Student: The target is a SET domain-containing protein from the Microgenomates group.

Target sequence: MFLLADDWWQIAAAGEKGLGVFAMKEIKAGTIIGDYLGKVIKTARYDLDRDKKGLFLMYFTDQASIYPNLKKPGIHLLNHSCRPNCWIYTYYGHSLFFALRKINPGEELTISYLLSPKDEICNPCVHTCKCESKFCTGTMHLSRDKYEIWQKFQNNQKKKSKKIKVVFGKNLPKLTTYPKRVPNNPIYSLIANM

Starting minibinder sequence: MPFPEGFNSRVGIAFMVFLERLDETRDDPEKMFKLMDKIISALTPDNPEIREEFLKELEEIREGYEKTGDEKSLLYGLLDLLFSLDDALDEEN

Computed backbone of the complex, before any changes:
């Protein structure tokens, strides 16, 4: 679901990526873009390699994930980039996308997919990246060493997580209220100058 | 898109910047130390004693890497430094 008004974003062709989401107005750093809504499913029952529609599963809890309604416009349509301009803000258990840095009109809104390292199941791999970033790795998959660092971070953060009750097979409901911006963080000024 | 809980912490955003820049800095560790200096300084605007302590620890990590050349020990040391900084800042709350 987009939380920005309809005249702030456009779904358009993104070359070989198919469709992408583009900014129609200047989006300030820290602006909330949308909420990742959809059906709550068991993560262990999802087969990434069998979903011919693309990469849409979003982690929600240790056991639960969100699968979006692909017939509706929403932030699930953001493409991968190796240098994304959006990031995720956890808000009452929901995954809200926000602008990591200023996004100018005409820029594509992007996020990192943070896929686990390639394994024998992902062969041939279709998760290539041509985001044209200066530091593009050519893949949506993390390298083994990046993934190990990522797991170390996740384990450090798990003790700080709130547990959320979920109903499998139901849509995640909208929140009653949404912030317009993420809380101020000194790192945003650093990111803006990078 | 699989990603875990906890991304909205100050250390979570700092970690994302670190991870994003890792390939860029791998061939030039001086860039990585400069990035970590900037992150520590940005997270400690009102905590000069904490900032000075953690910049000293960053220098110790640099010196250890200069002796060993062990890239994995460097990366884990920098990550552990970031976690320790977050814990130190949480203790002030």
């Amino acid at each position: 679901m987009f939380l920005l008004a309809d005249d702030w974003w456009q779904i358009a062709a993104a070359g070989e990526k198919g469709l992408g989401v583009f900014a129609m107005k200047e989006i300030k750093a820290g602006t909330i873009i949308g909420d990742y809504l959809g059906k709550v499913i068991k993560t262990a029952r999802y087969d990434l390699d069998r979903d011919k529609k693309g990469l849409f599963l979003m982690y929600f809890t240790d056991q639960a994930s969100i699968y979006p309604n692909l017939k509706k416009p929403g932030i699930h349509l953001l493409n991968h980039s190796c240098r994304p301009n959006c990031w995720i803000y956890t808000y009452y258990g929901h995954s809200l996308f926000f602008a990591l840095r200023k996004i100018n009109p005409g820029e594509e809104l992007t996020i990192s997919y943070l896929l686990s390292p390639k394994d024998e199941i992902c062969n041939p791999c279709v998760h290539t990246c041509k985001c044209e970033s200066k530091f593009c790795t050519g893949t949506m998959h993390l390298s083994r060493d990046k993934y190990e660092i990522w797991q170390k971070f996740q384990n450090n953060q798990k003790k700080k997580s709130k547990k959320i009750k979920v109903v499998f097979g139901k849509n995640l409901p909208k929140l009653t209220t949404y912030p317009k911006r993420v809380p101020n963080n000194p790192i945003y000024s650093l990111i803006a100058n990078m | 898109m699989p990603f875990p809980e906890g991304f909205n912490s100050r250390v979570g955003i700092a970690f994302m910047v670190f991870l994003e820049r890792l390939d860029e800095t791998r061939d030039d560790p001086e860039k990585m130390f400069k990035l970590m200096d900037k992150i520590i300084s940005a997270l400690t605007p009102d905590n000069p004693e904490i900032r000075e302590e953690f910049l000293k620890e960053l220098e110790e990590i640099r010196e250890g890497y200069e002796k060993t050349g062990d890239e994995k020990s460097l990366l884990y040391g920098l990550l552990d430094l970031l976690f320790s900084l977050d814990d130190a800042l949480d203790e002030e709350n």

Tutor: Every structure and every effect on binding discussed here is a computer prediction, not a measurement.

Student: What happens when the binder takes the changes I13H, V17M, E20I and E24L?

Tutor: The predicted effect is negative relative to the start. Binder H13 hydrogen bonds to target Y188 but gives up target N185 and I187, while M17 keeps the valine's partners. Replacing both glutamates removes their salt bridges to target R83, and E20's to R101. Any of these losses could contribute.

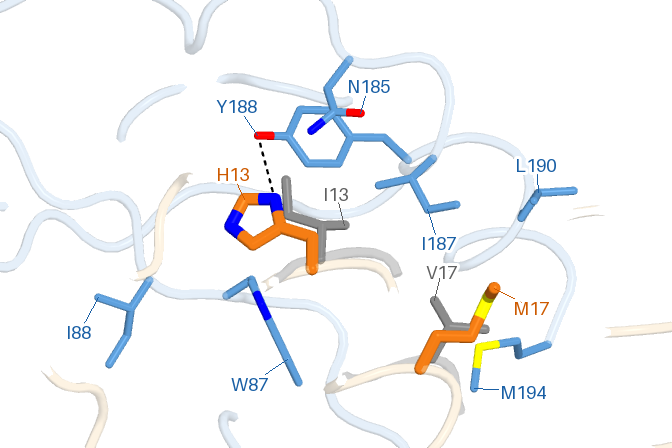
Binder changes I13H and V17M near target W87, Y188 and M194, with old side chains gray, new ones orange and target residues blue. Here and below, any dashes link polar atoms that lie close in one sampled model; a bond that most other predictions lack is treated as absent in the text.

Student: How about P2A, R10Q, L19K and F83Y on the starting design?

Tutor: That mutant has a strongly negative predicted effect. No reliable binding arrangement emerges, so there are no new contacts to read. Binder L19 originally rests against target K146, and a lysine there might be repelled, but that is conjecture.

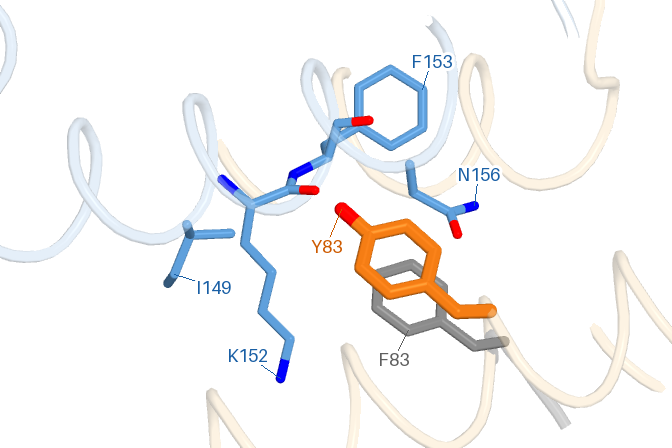
Binder change F83Y with target I149, K152, F153 and N156.

Student: And if F83Y comes with M16R and Y76V?

Tutor: The effect is predicted to be negative. Binder M16 lies against target W87 and L100, whereas arginine keeps only W87, perhaps because a charge suits this greasy patch poorly. Binder Y83 hydrogen bonds to the backbone of target F153 and leaves target K152, which binder V76 now touches.

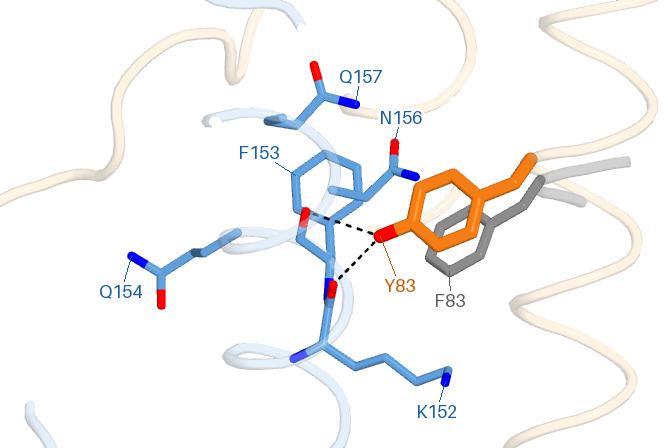
Binder change F83Y beside target K152, F153, Q154 and N156.

Student: What do E20D, L43I and F83Y do together?

Tutor: Their predicted effect is negative. The shorter binder D20 keeps a salt bridge to target R83 but no longer reaches R101. Binder I43 meets target I187 as the leucine does, and Y83 repeats its backbone hydrogen bond, so an added bond does not guarantee a better design.

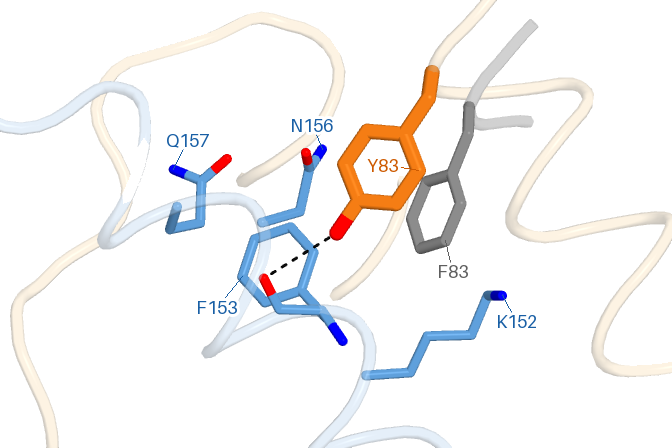
Binder change F83Y among target K152, F153, N156 and Q157.

Student: What about phenylalanines, with L22F, E24F, R26F and Y76F?

Tutor: They come out negative in the prediction. Binder F22 and F26 find no stable partner, giving up a contact with target K146 and a salt bridge to target D145. Binder F24 stays on target F135 and F76 meets target K152, but the salt bridges to target R83 and R101 disappear. The rings seem to offer little in return.

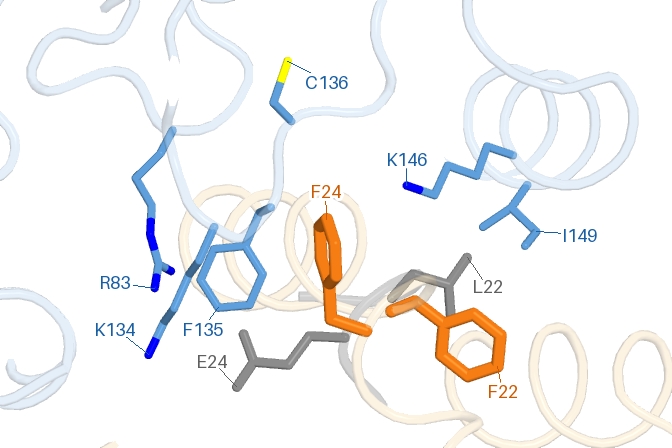
Binder changes E24F and L22F with target R83, F135, K146 and I149.

Student: How does the mutant with M16N, E24N and D86E fare?

Tutor: Its predicted effect is negative. Binder N16 holds target W87 but loses L100, possibly because it is too short to span both. Binder N24 cannot form a salt bridge with target R83, and E86, though still acidic, only grazes target K160, the aspartate's salt bridge partner.

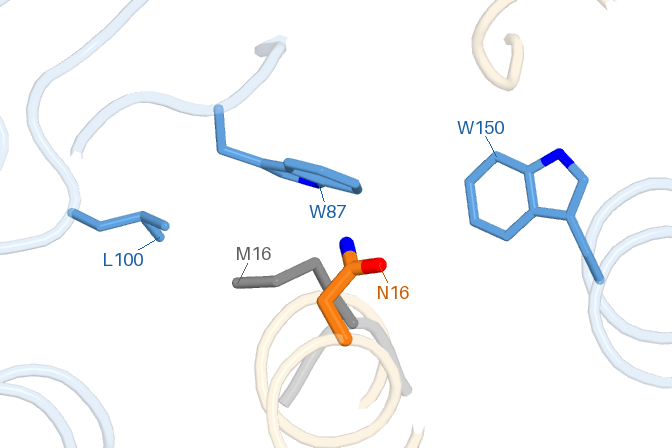
Binder change M16N near target W87, L100 and W150.

Student: What comes of P2S, V17N, R21K and R26M?

Tutor: A large negative effect is predicted, with no dependable placement of the binder. Binder V17 normally sits against target I191 and M194, where a polar asparagine may be unwelcome, and M26 cannot replace the salt bridge to target D145. Neither explanation can be checked against new contacts.

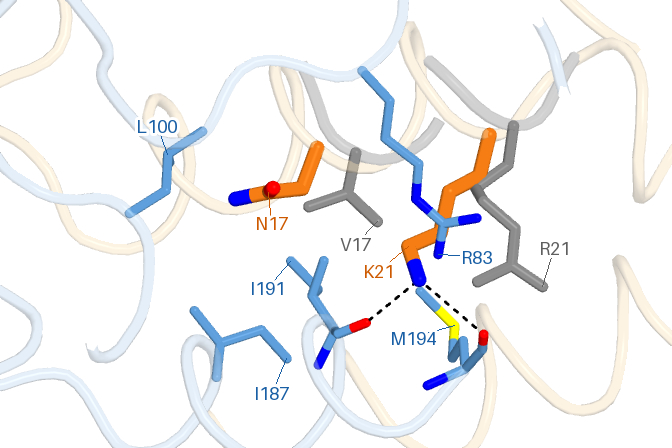
Binder changes R21K and V17N with target R83, I191 and M194.

Student: And P4Y, D80F and F83H?

Tutor: The predicted effect is neutral, so the start remains the best design so far. Binder Y4 touches target Q154 as the proline does, and F80 forfeits the salt bridge to target K152. Binder H83 also leaves that lysine, but stays against target F153 and hydrogen bonds to target N156. Gains and losses may cancel.

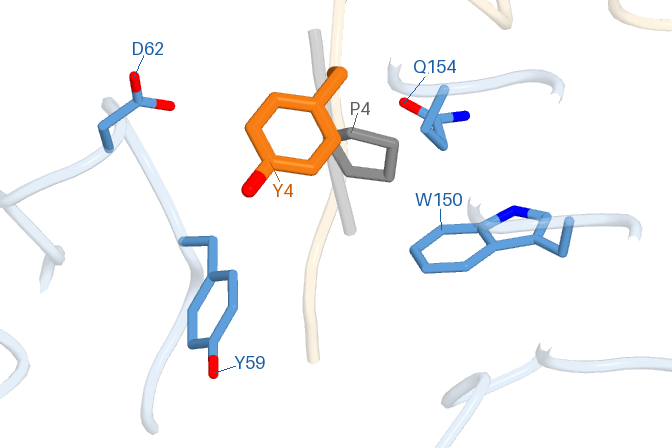
Binder change P4Y near target Y59, W150 and Q154.

Student: What happens with V17A, D80Q and F83Y?

Tutor: Here the predicted effect is strongly negative. The changes shrink the side chain facing target I191 and M194, remove the charge paired with target K152, and add a hydroxyl near target F153. The modelled complex is too uncertain to show which matters.

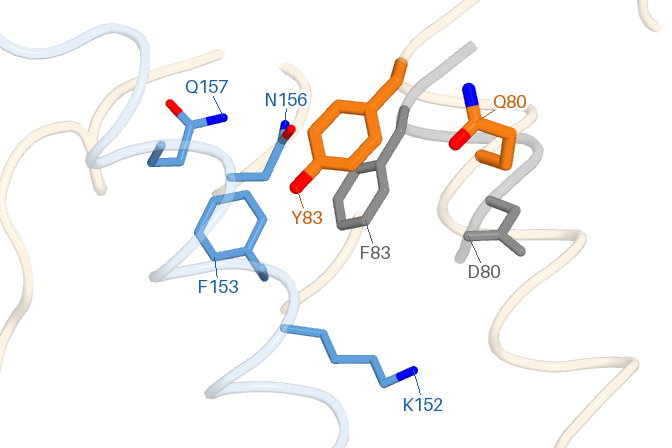
Binder changes F83Y and D80Q beside target K152, F153 and N156.

Student: How do F3V, V11Y and L19M turn out?

Tutor: The prediction is negative. Binder V3 keeps target I88 but loses target M58, which the larger phenylalanine reaches. Yet binder Y11 settles against target F153, and M19 adds target I149, so the contacts do not clearly explain the result.

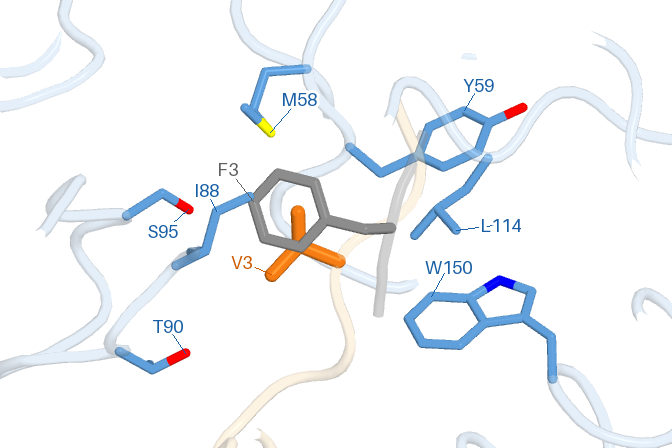
Binder change F3V with target M58, Y59 and I88.

Student: What about I13L, V17A and L22V?

Tutor: The predicted effect is positive, and this mutant becomes the best design so far. Binder L13 keeps target N185, I187 and Y188 and adds I191, which the smaller binder A17 vacates while staying on target M194. Binder V22 touches target I149 as well as K146. Better hydrophobic fit may outweigh the lost salt bridges from binder E20 to target R83 and from binder R26 to target D145, though no single change can take the credit.

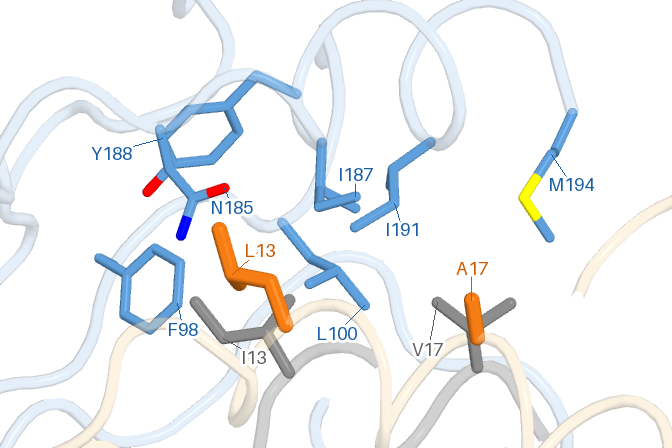
Binder changes I13L and V17A among target I187, Y188, I191 and M194.

Student: With those carried forward, what do F3L, F15Y, L19Y and L79F do?

Tutor: They have a strongly negative predicted effect. In the best design so far, binder F3 nestles among target M58, I88, F97, I111 and Y113, while L3 has no lasting contact. Binder F79 keeps target I149 but loses K152. Binder Y15 gains a hydrogen bond to the backbone of target I149, and Y19 reaches target L114 and L142, apparently without making up the difference.

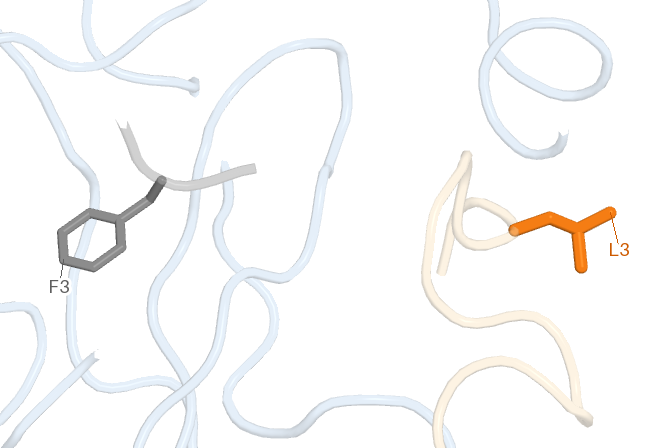
Binder change F3L, with the old binder laid onto the new pose and no target residue close enough to draw.

Student: And S9I, G12N, E20M and Y76S?

Tutor: This set is predicted to be positive, giving a new best design so far. Binder I9 trades the serine's hydrogen bond to target Q157 for a nonpolar patch of target F98, V182 and P183. Binder N12 takes over the bond to Q157 and leans on target F153. Binder M20 lies against target R83 and M194, where the glutamate makes only glancing contacts, and S76 hydrogen bonds to target K152 in place of the tyrosine's bond to E148. The binder also shifts on the target, so the gain belongs to the whole set.

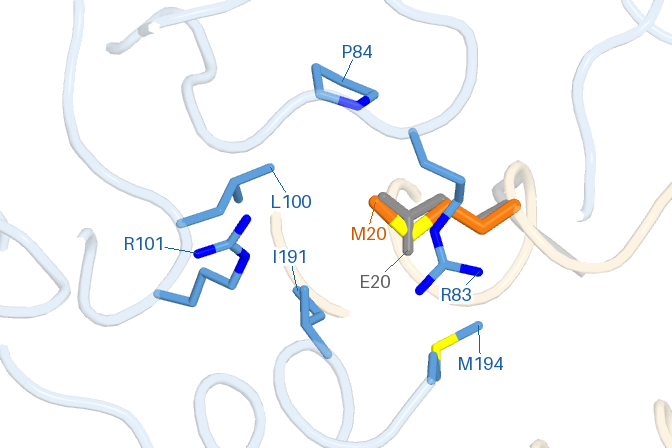
Binder change E20M near target R83, P84, R101 and M194.

Student: Building on that mutant, what about I9L, K38M and L79W?

Tutor: The predicted effect is negative, and by a wide margin. Binder L9 keeps the same nonpolar patch, and M38 still meets target L190. Binder L79, however, touches target I149, K152 and F153, while tryptophan retains only I149. As with L79F, an aromatic ring may fit this spot poorly.

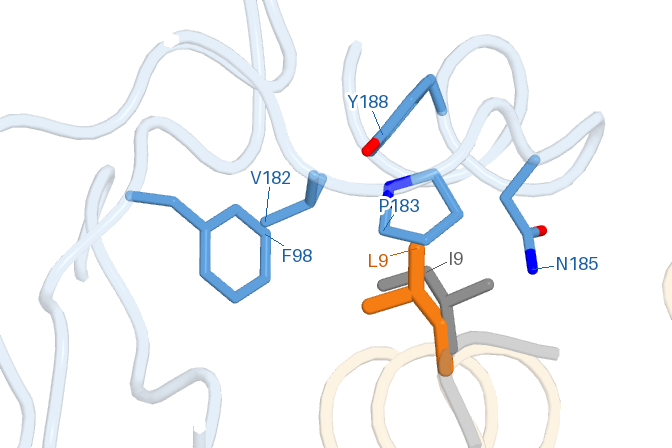
Binder change I9L with target F98, V182 and P183.

Student: How do M16Q, R21K and M36V compare?

Tutor: They are about neutral in the prediction and are not kept. Binder Q16 loses target P84 but spans W87 and L100, unlike arginine or asparagine, suggesting that an uncharged chain of methionine's length is tolerated. Binder K21 stays on target M194, and position 36 has no consistent target partner either way.

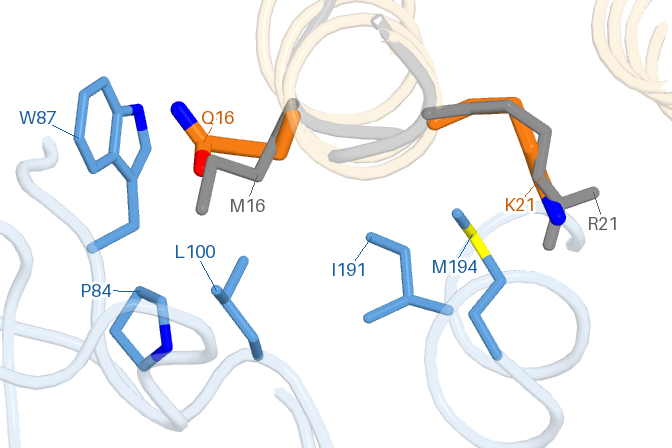
Binder changes M16Q and R21K near target P84, W87, L100 and M194.

Student: What follows from F7G, L13F, R26H and K72E?

Tutor: A strongly negative predicted effect. Binder G7 lacks the ring that rests on target Y89 and T90, and E72 turns a salt bridge with target E148 into a meeting of like charges. Both are plausible causes. Binder F13 keeps the leucine's partners and adds target V182, while position 26 has little contact to lose.

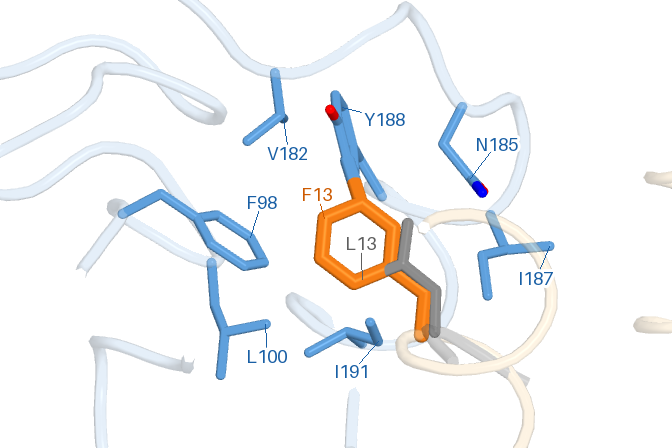
Binder change L13F among target F98, V182, Y188 and I191.

Student: And F7I, L35N, I39A and F83Y?

Tutor: The prediction is again strongly negative. Binder I7 loses target Y89 and T90, and polar N35 only brushes target M194, which the leucine covers. Binder A39 still touches target I187, and Y83 again bonds to the backbone of target F153. Lost hydrophobic contact may be responsible.

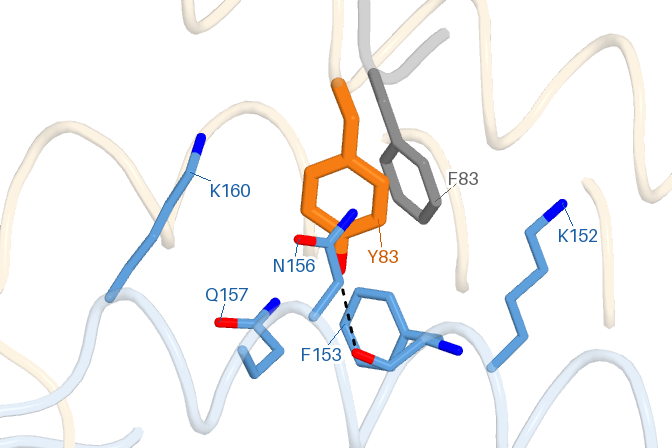
Binder change F83Y with target K152, F153, N156 and K160.

Student: Which design is best overall?

Tutor: The one combining I13L, V17A and L22V with S9I, G12N, E20M and Y76S. Compared with the start, their predicted effect is strongly positive, and the interface is modelled with confidence.

Final sequence: MPFPEGFNIRVNLAFMAFLMRVDETRDDPEKMFKLMDKIISALTPDNPEIREEFLKELEEIREGYEKTGDEKSLLSGLLDLLFSLDDALDEEN

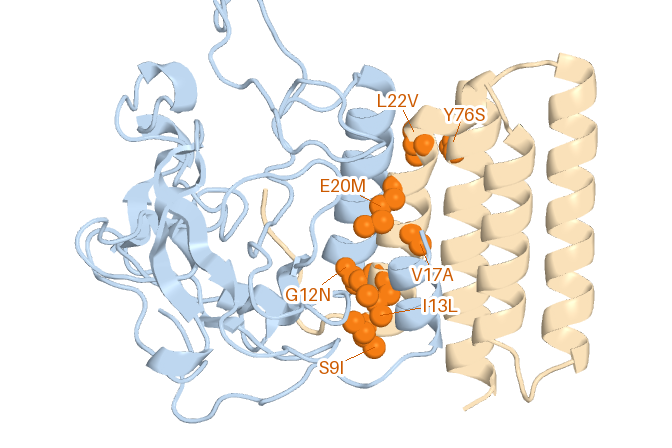
The whole final complex, with the target pale blue, the binder pale orange and side chains that differ from the start as orange spheres.

Student: So what does this target want from a binder?

Tutor: The predictions favor a largely hydrophobic face on the binder's first helix. Aliphatic I9 and L13 cover the target patch around F98, V182 and I191, and small A17 sits beside flexible M20 on target M194. Binder F15 meets target I149, W150 and F153, while M16 spans target W87 and L100. Outside that helix, they favor an aromatic F7 against target Y89 and T90, and L79 and F83 along target K152 and F153.

Around this core, they favor matched polar partners: hydrogen bonds from binder N12 and S76 to target Q157 and K152, and salt bridges from binder D23, K72, D80 and D86 to target K146, E148, K152 and K160, respectively.

They disfavor mutants that remove the ring at binder position 7, put an aromatic at 79, place arginine or asparagine at 16, or reverse the charge at 72. Every mutant containing F83Y is also predicted negative. Since the changes always come in groups, each of these preferences remains an inference.